Client: I have a nanobody designed against a Halobacterial output domain-containing protein from Halobacteria.

The target sequence is: MDSADDSLPPSATVDRTKRTHTESFDPTEGPVETIVDLVAAASGRSLVEMPPIYEVIDPDALNALFRPRNSGADLEDRVFEFTYEGYHVSVHGDGRVRLTEPTNPTKVTEPLE

The starting nanobody is: EVQLVESGGGLVQPGGSLTLSCAASGSISNIPLMAWYRQAPGKKRELVAGIFQGGGTGYMDSVKGRFTISRDNAKNSVYLQMNSLRAEDTAVYYCTAYDKEPGTRIVYQYWGQGTLVTVSS

Co-folded model of the target and the binder:
Amino acid sequence: MDSADDSLPPSATVDRTKRTHTESFDPTEGPVETIVDLVAAASGRSLVEMPPIYEVIDPDALNALFRPRNSGADLEDRVFEFTYEGYHVSVHGDGRVRLTEPTNPTKVTEPLE
Amino acid sequence: EVQLVESGGGLVQPGGSLTLSCAASGSISNIPLMAWYRQAPGKKRELVAGIFQGGGTGYMDSVKGRFTISRDNAKNSVYLQMNSLRAEDTAVYYCTAYDKEPGTRIVYQYWGQGTLVTVSS
Repeated sequence: MDSADDSLPPSATVDRTKRTHTESFDPTEGPVETIVDLVAAASGRSLVEMPPIYEVIDPDALNALFRPRNSGADLEDRVFEFTYEGYHVSVHGDGRVRLTEPTNPTKVTEPLE
Repeated sequence: EVQLVESGGGLVQPGGSLTLSCAASGSISNIPLMAWYRQAPGKKRELVAGIFQGGGTGYMDSVKGRFTISRDNAKNSVYLQMNSLRAEDTAVYYCTAYDKEPGTRIVYQYWGQGTLVTVSS
């Protein structure tokens, strides 16, 4: 455990200088693990330091919301957005999770998405 | 088997409000998630809002701040309060429920018949 500075824990999937992070998930497995991993990486916290996501949402229900065979073939246009650990999370039916840091005036040089 | 009955659709002017309701009945185990989808003419069906049994909510970006989803767990009912309606909100709105078997990871999704919302001058 070290300081929460951007240069330290290797984060295979995030650039902490950006307000927005995107990662793919396997629709047959669902987005929940990807969400938890992105928030951990963006915040610099270990998975054991974070409250479990099931305190916010039922992970099986969220995964079912994006499962390819649940409700037919219209998966690509689904978007679900919620807040977890202060981050804005959007889950897309095309297999992407997007994580945005909370709106705050500290990063005026990055484009808004 | 779960049945969903929607109500509350209708014709409303831009800037107006509507409340959609949906009640689940039948052989219900547990419904961790209820949601609203909509489908406009010529467009694909899209998820509008969802609410988890524990109260967590999510919205599509274009409706945040205007629409509020809520649920009554005792009645297995979900509501969508739609304010500041715009012409682009015109669609058939579908209620869905995700019924989860206790002690398993199996989730079944059920759909209502849809209720039409028209936003027009």

How does it sit on the target?

Consultant: Every structure and binding verdict here comes from computation, not experiment. Numbering runs sequentially along each chain, with no antibody scheme.

The nanobody's P32, L33, L47, F52 and Y98 cover a largely hydrophobic patch that includes target I57, A61, L62, L65 and F80. In CDR3, K100 forms salt bridges with target D58 and D60, while R105 and V107 rest against D60. Nanobody Y59 makes a backbone hydrogen bond with E81 on a target strand, and framework K64 pairs with that glutamate's charge.

Client: What does T57→I do in CDR2?

Consultant: It leaves the score about level, so the start stays. Either side chain only grazes target F80, E81 and F82. Nearby packing shifts and nanobody Y59 loses its backbone hydrogen bond, with little net effect.

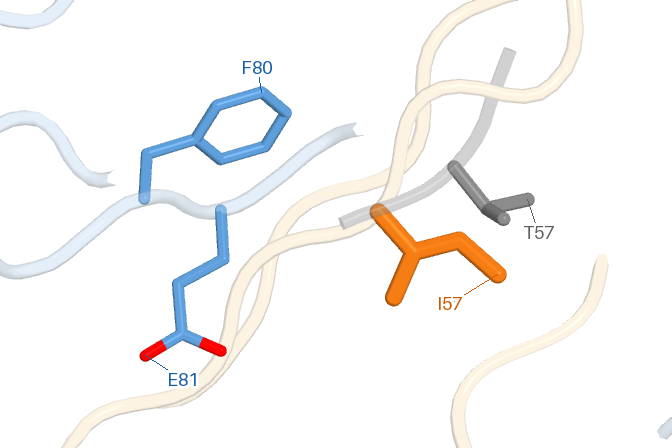
T57→I beside target F80 and E81, with the old side chain gray, the new one orange and target residues blue. In every panel, a dashed line is a polar contact in that particular model; the text follows the consensus of the predictions, so the two can differ.

Client: And Y98→G in CDR3?

Consultant: That swap is predicted to weaken binding. The tyrosine lies against L65 on a target helix, and glycine has no side chain to replace it. The mutant cannot be placed reliably, so the lost packing is an inferred cause.

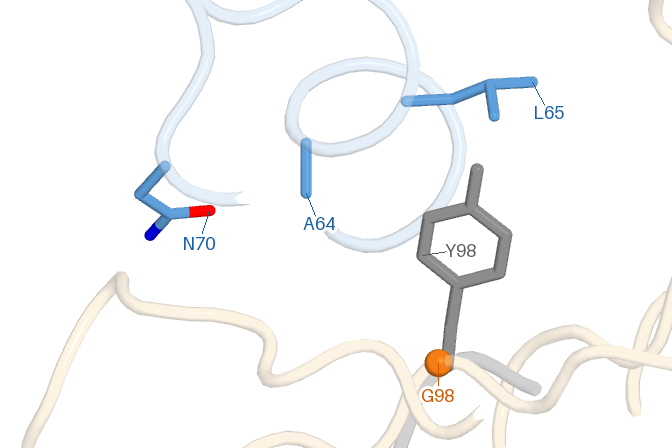
Y98→G near target A64, L65 and N70.

Client: What about P32→N in CDR1?

Consultant: It underperforms badly in silico. Proline sits against target D58 and A61, and a polar, more flexible asparagine may suit that spot poorly. The mutant's pose is too uncertain to confirm this.

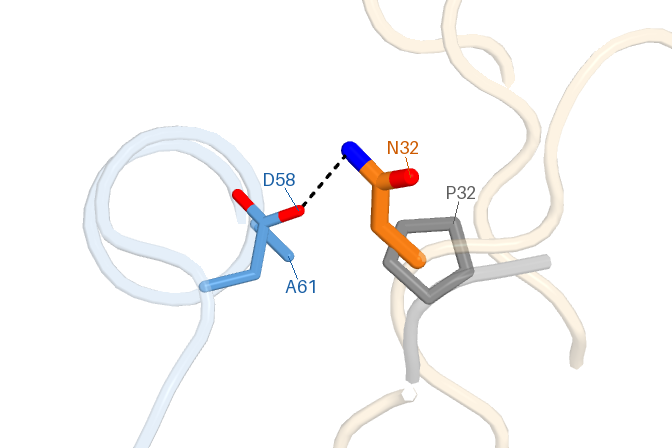
P32→N with target D58 and A61.

Client: How does Y98→E fare?

Consultant: It is inferior to the start by the score, and its placement is unclear. A charged carboxylate is probably a poor substitute for an aromatic ring against hydrophobic target L65.

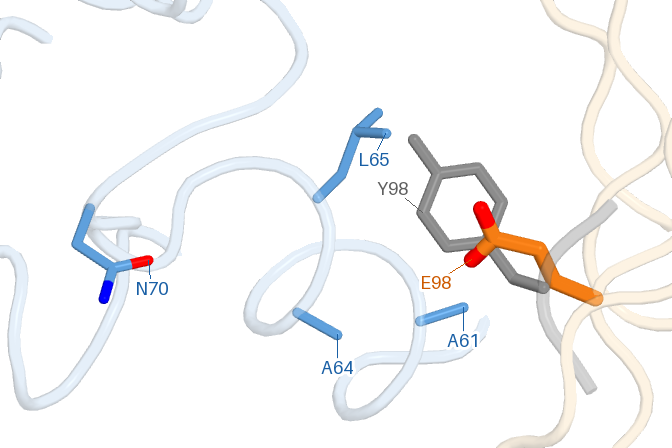
Y98→E near target A61, A64, L65 and N70.

Client: What happens with G56→L in CDR2?

Consultant: It is predicted to strengthen binding, and becomes the best design so far. Glycine hardly reaches the target's V56, whereas leucine settles against target I57 and F82. Burying that hydrophobic surface plausibly outweighs a lost hydrogen bond between nanobody K64 and target H88.

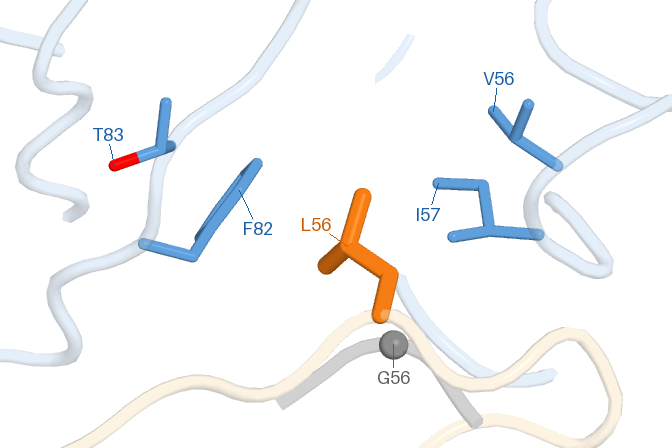
G56→L among target V56, I57, F82 and T83.

Client: With that leucine in place, what about V107→D in CDR3?

Consultant: This mutant underperforms in silico. Valine fits against target D60 and A64, but aspartate merely brushes target R67, and nanobody R105 loses its packing and salt bridge with D60. A negative charge beside that acidic residue probably unsettles the loop.

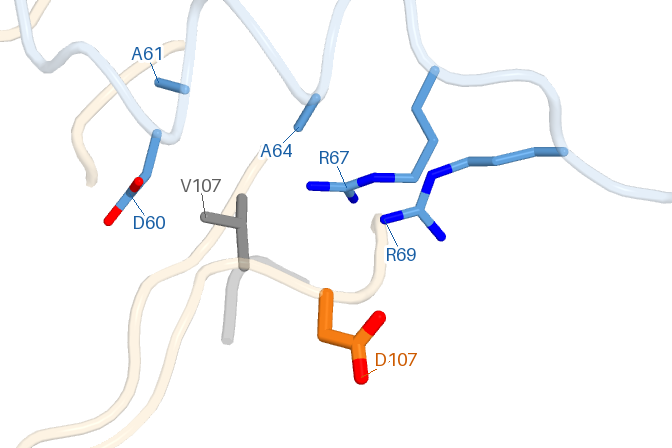
V107→D near target D60, A64 and R67.

Client: And K100→N?

Consultant: Predicted binding weakens. Lysine forms salt bridges with both target D58 and D60, while the shorter, neutral asparagine scarcely meets either. The position seems to need reach, positive charge or both.

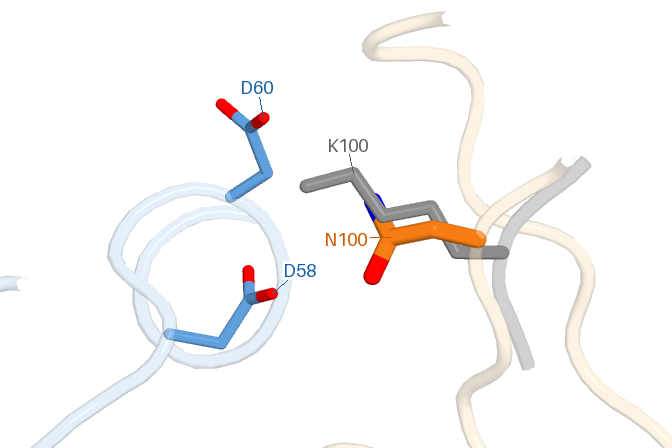
K100→N facing target D58 and D60.

Client: What does P32→V/I106→T give?

Consultant: It scores about the same as the best design so far, and neither swap is kept. Valine retains proline's contact with target D58 and also meets A61, while CDR3 position 106 has no lasting contact either way. Set beside the asparagine result, this suggests that position 32 suits a compact nonpolar residue.

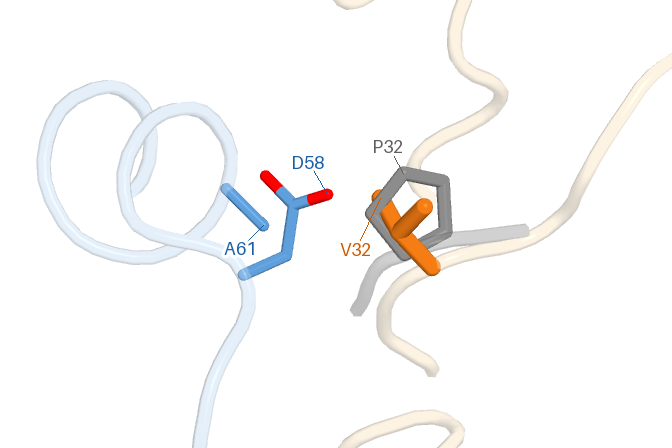
P32→V beside target D58 and A61.

Client: How about G58→W/K100→H?

Consultant: The pair is inferior by the score. In CDR2, glycine only skims the target strand, whereas tryptophan lies against V79 and F80 and hydrogen-bonds to the V79 backbone. Histidine hydrogen-bonds to target D58 and still touches D60, but the salt bridges are gone. That loss may outweigh the new contacts, though neither swap is tested alone.

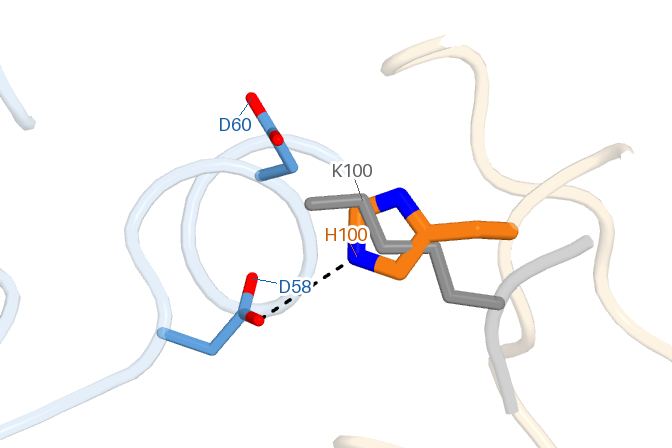
K100→H with target D58 and D60.

Client: And K100→R?

Consultant: Predicted binding is essentially unchanged, so lysine stays. Arginine keeps the salt bridges to target D58 and D60, which asparagine and the mostly neutral histidine do not. That points to positive charge as the useful feature.

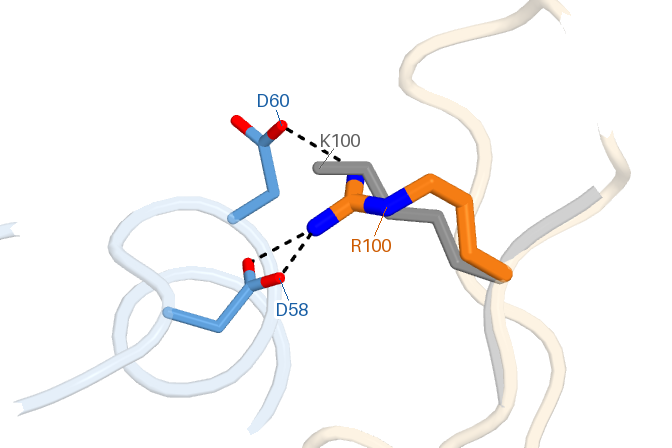
K100→R facing target D58 and D60.

Client: What does Q109→E do in CDR3?

Consultant: It outperforms the best design so far in silico and is carried forward. Glutamine's hydrogen bond with target R69 becomes a salt bridge, and framework R45 gains contact with target L75. The two side chains are nearly the same shape, so charge pairing is the likely explanation.

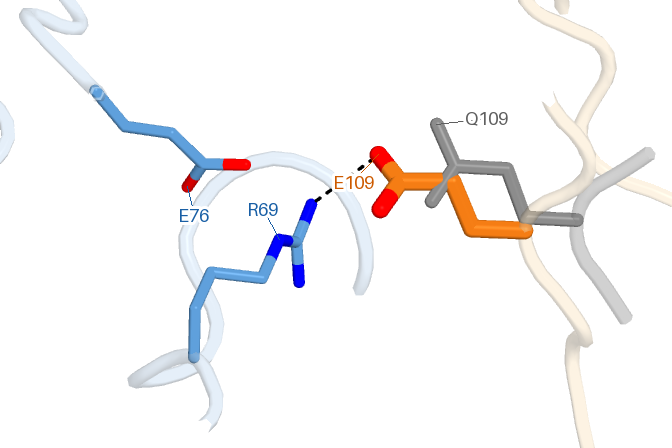
Q109→E near target R69 and E76.

Client: What about L56→V on that background?

Consultant: The score hardly moves, and leucine remains. Both side chains touch the target's V56, I57 and F82, so this patch appears to accept either size of branched hydrophobic residue.

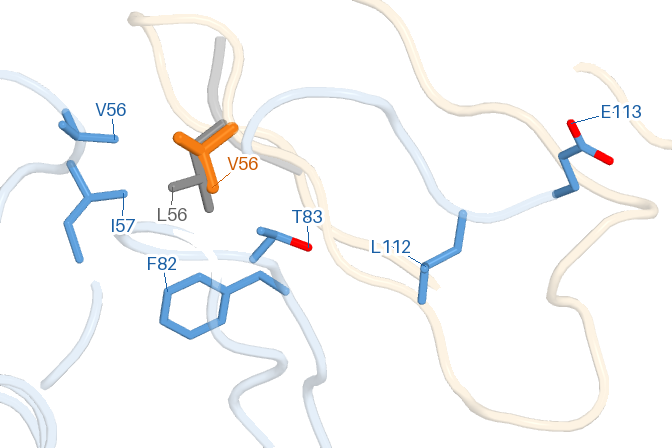
L56→V among target V56, I57, F82 and T83.

Client: How does F52→N/K100→N come out?

Consultant: It is predicted to weaken binding sharply, and no dependable pose emerges. The swaps remove a CDR2 ring that rests on target I57, L62 and F80, along with the charge that pairs with target D58 and D60. K100→N alone costs less in an earlier design, so losing the phenylalanine probably adds to the damage.

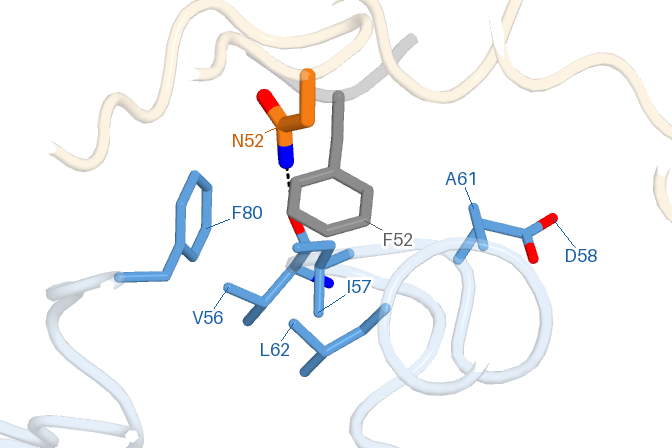
F52→N near target I57, L62 and F80.

Client: And N30→G/G54→A?

Consultant: This mutant is superior by the score, and both swaps join the best design so far. In CDR2, alanine reaches target V56 where glycine has no stable contact, and framework E46 now meets target E76. Position 30 in CDR1 makes no consistent contact before or after. The added methyl group is a plausible cause, but the credit cannot be divided.

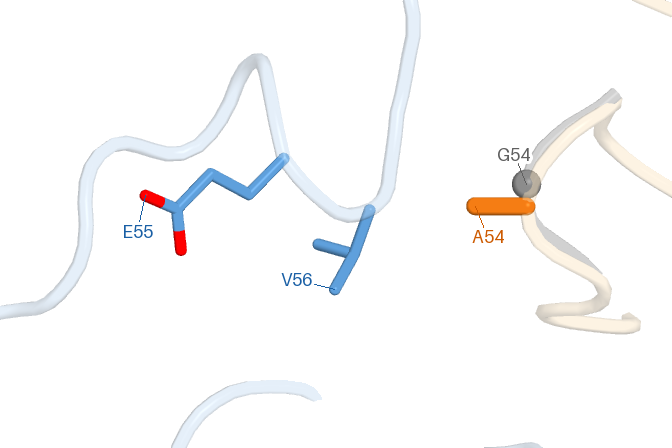
G54→A beside target E55 and V56.

Client: What happens with F52→I/A54→V?

Consultant: It underperforms by a wide margin in silico, with no trustworthy placement. Isoleucine may fail to fill the ring's space against target I57, L62 and F80, or valine may crowd the spot where alanine meets target V56. Either swap, or both, could be responsible.

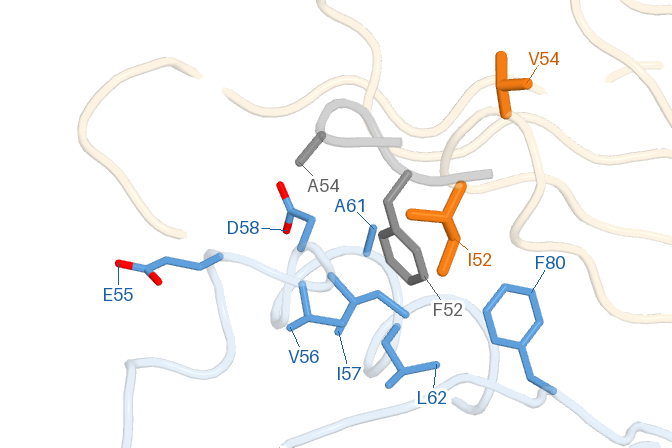
F52→I/A54→V near target V56, I57, L62 and F80.

Client: What does Y98→G do in the current design?

Consultant: Here it is predicted to weaken binding greatly. Tyrosine covers target A64 and L65, while glycine holds on to neither. Nanobody L47 also loses contact with target R78, and V107 loses its backbone hydrogen bond to target R67, so the ring may help seat the surrounding interface.

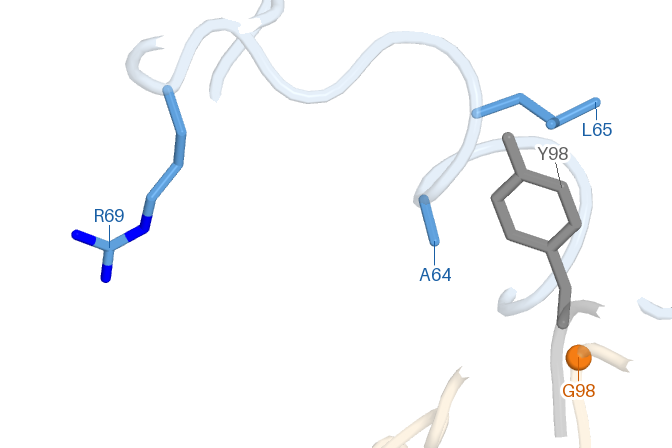
Y98→G with target A64, L65 and R69.

Client: And G58→F/V107→Y?

Consultant: It is far inferior by the score. Phenylalanine presses on target F80, which glycine only grazes. Tyrosine keeps valine's contacts with target D60 and A64 but loses the backbone hydrogen bond to R67. Although nanobody F52 gains contact with target A61, P32 parts from target D58, and framework Y37 and K44 from target L75. The added bulk may shift the whole nanobody, but neither swap can be singled out.

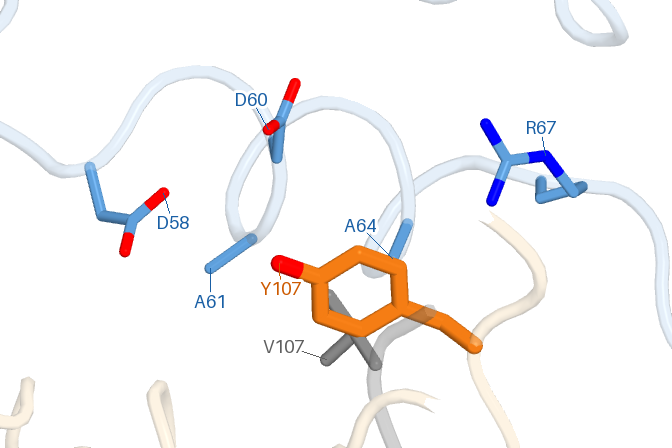
V107→Y near target D60, A64 and R67.

Client: Which design is best overall?

Consultant: The one carrying N30→G/G54→A/G56→L/Q109→E. It far outperforms the start in silico, and its interface is predicted with confidence.

Its sequence is: EVQLVESGGGLVQPGGSLTLSCAASGSISGIPLMAWYRQAPGKKRELVAGIFQAGLTGYMDSVKGRFTISRDNAKNSVYLQMNSLRAEDTAVYYCTAYDKEPGTRIVYEYWGQGTLVTVSS

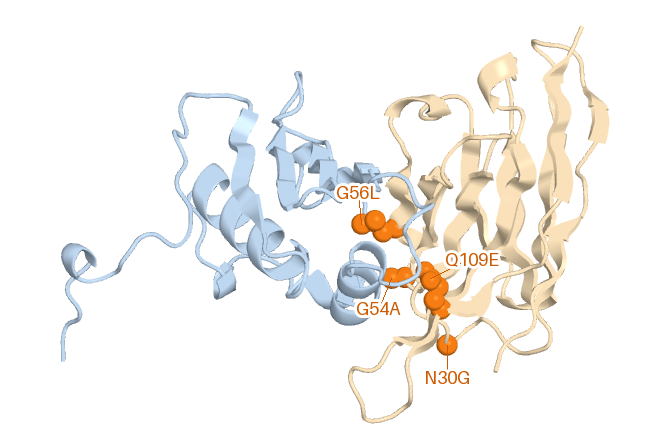
The whole final complex, with the target pale blue, the nanobody pale orange and side chains that differ from the start as orange spheres.

Client: So what does this target want from a binder?

Consultant: The predictions favor a hydrophobic center flanked by matched charges. On the nanobody, that means tyrosine at 98 against target A64 and L65, and probably phenylalanine at 52 against target I57, L62 and F80, although 52 only changes in paired swaps. Leucine or valine at 56 extends the cover to target F82. A compact nonpolar residue suits 32, and alanine fits at 54.

For charge, they favor lysine or arginine at 100 facing target D58 and D60, and glutamate at 109 facing target R67 and R69. Valine suits 107. The framework takes part in the modelled interface too, with R45 making backbone hydrogen bonds to target D74 and E76, as Y59 in CDR2 does to target E81.

They disfavor removing the rings at 52 or 98, putting asparagine at 32, neutralizing 100, or placing an acid at 107. Large aromatics at nanobody 58 or 107 also call for caution, since the paired mutants carrying them score worse despite making new contacts.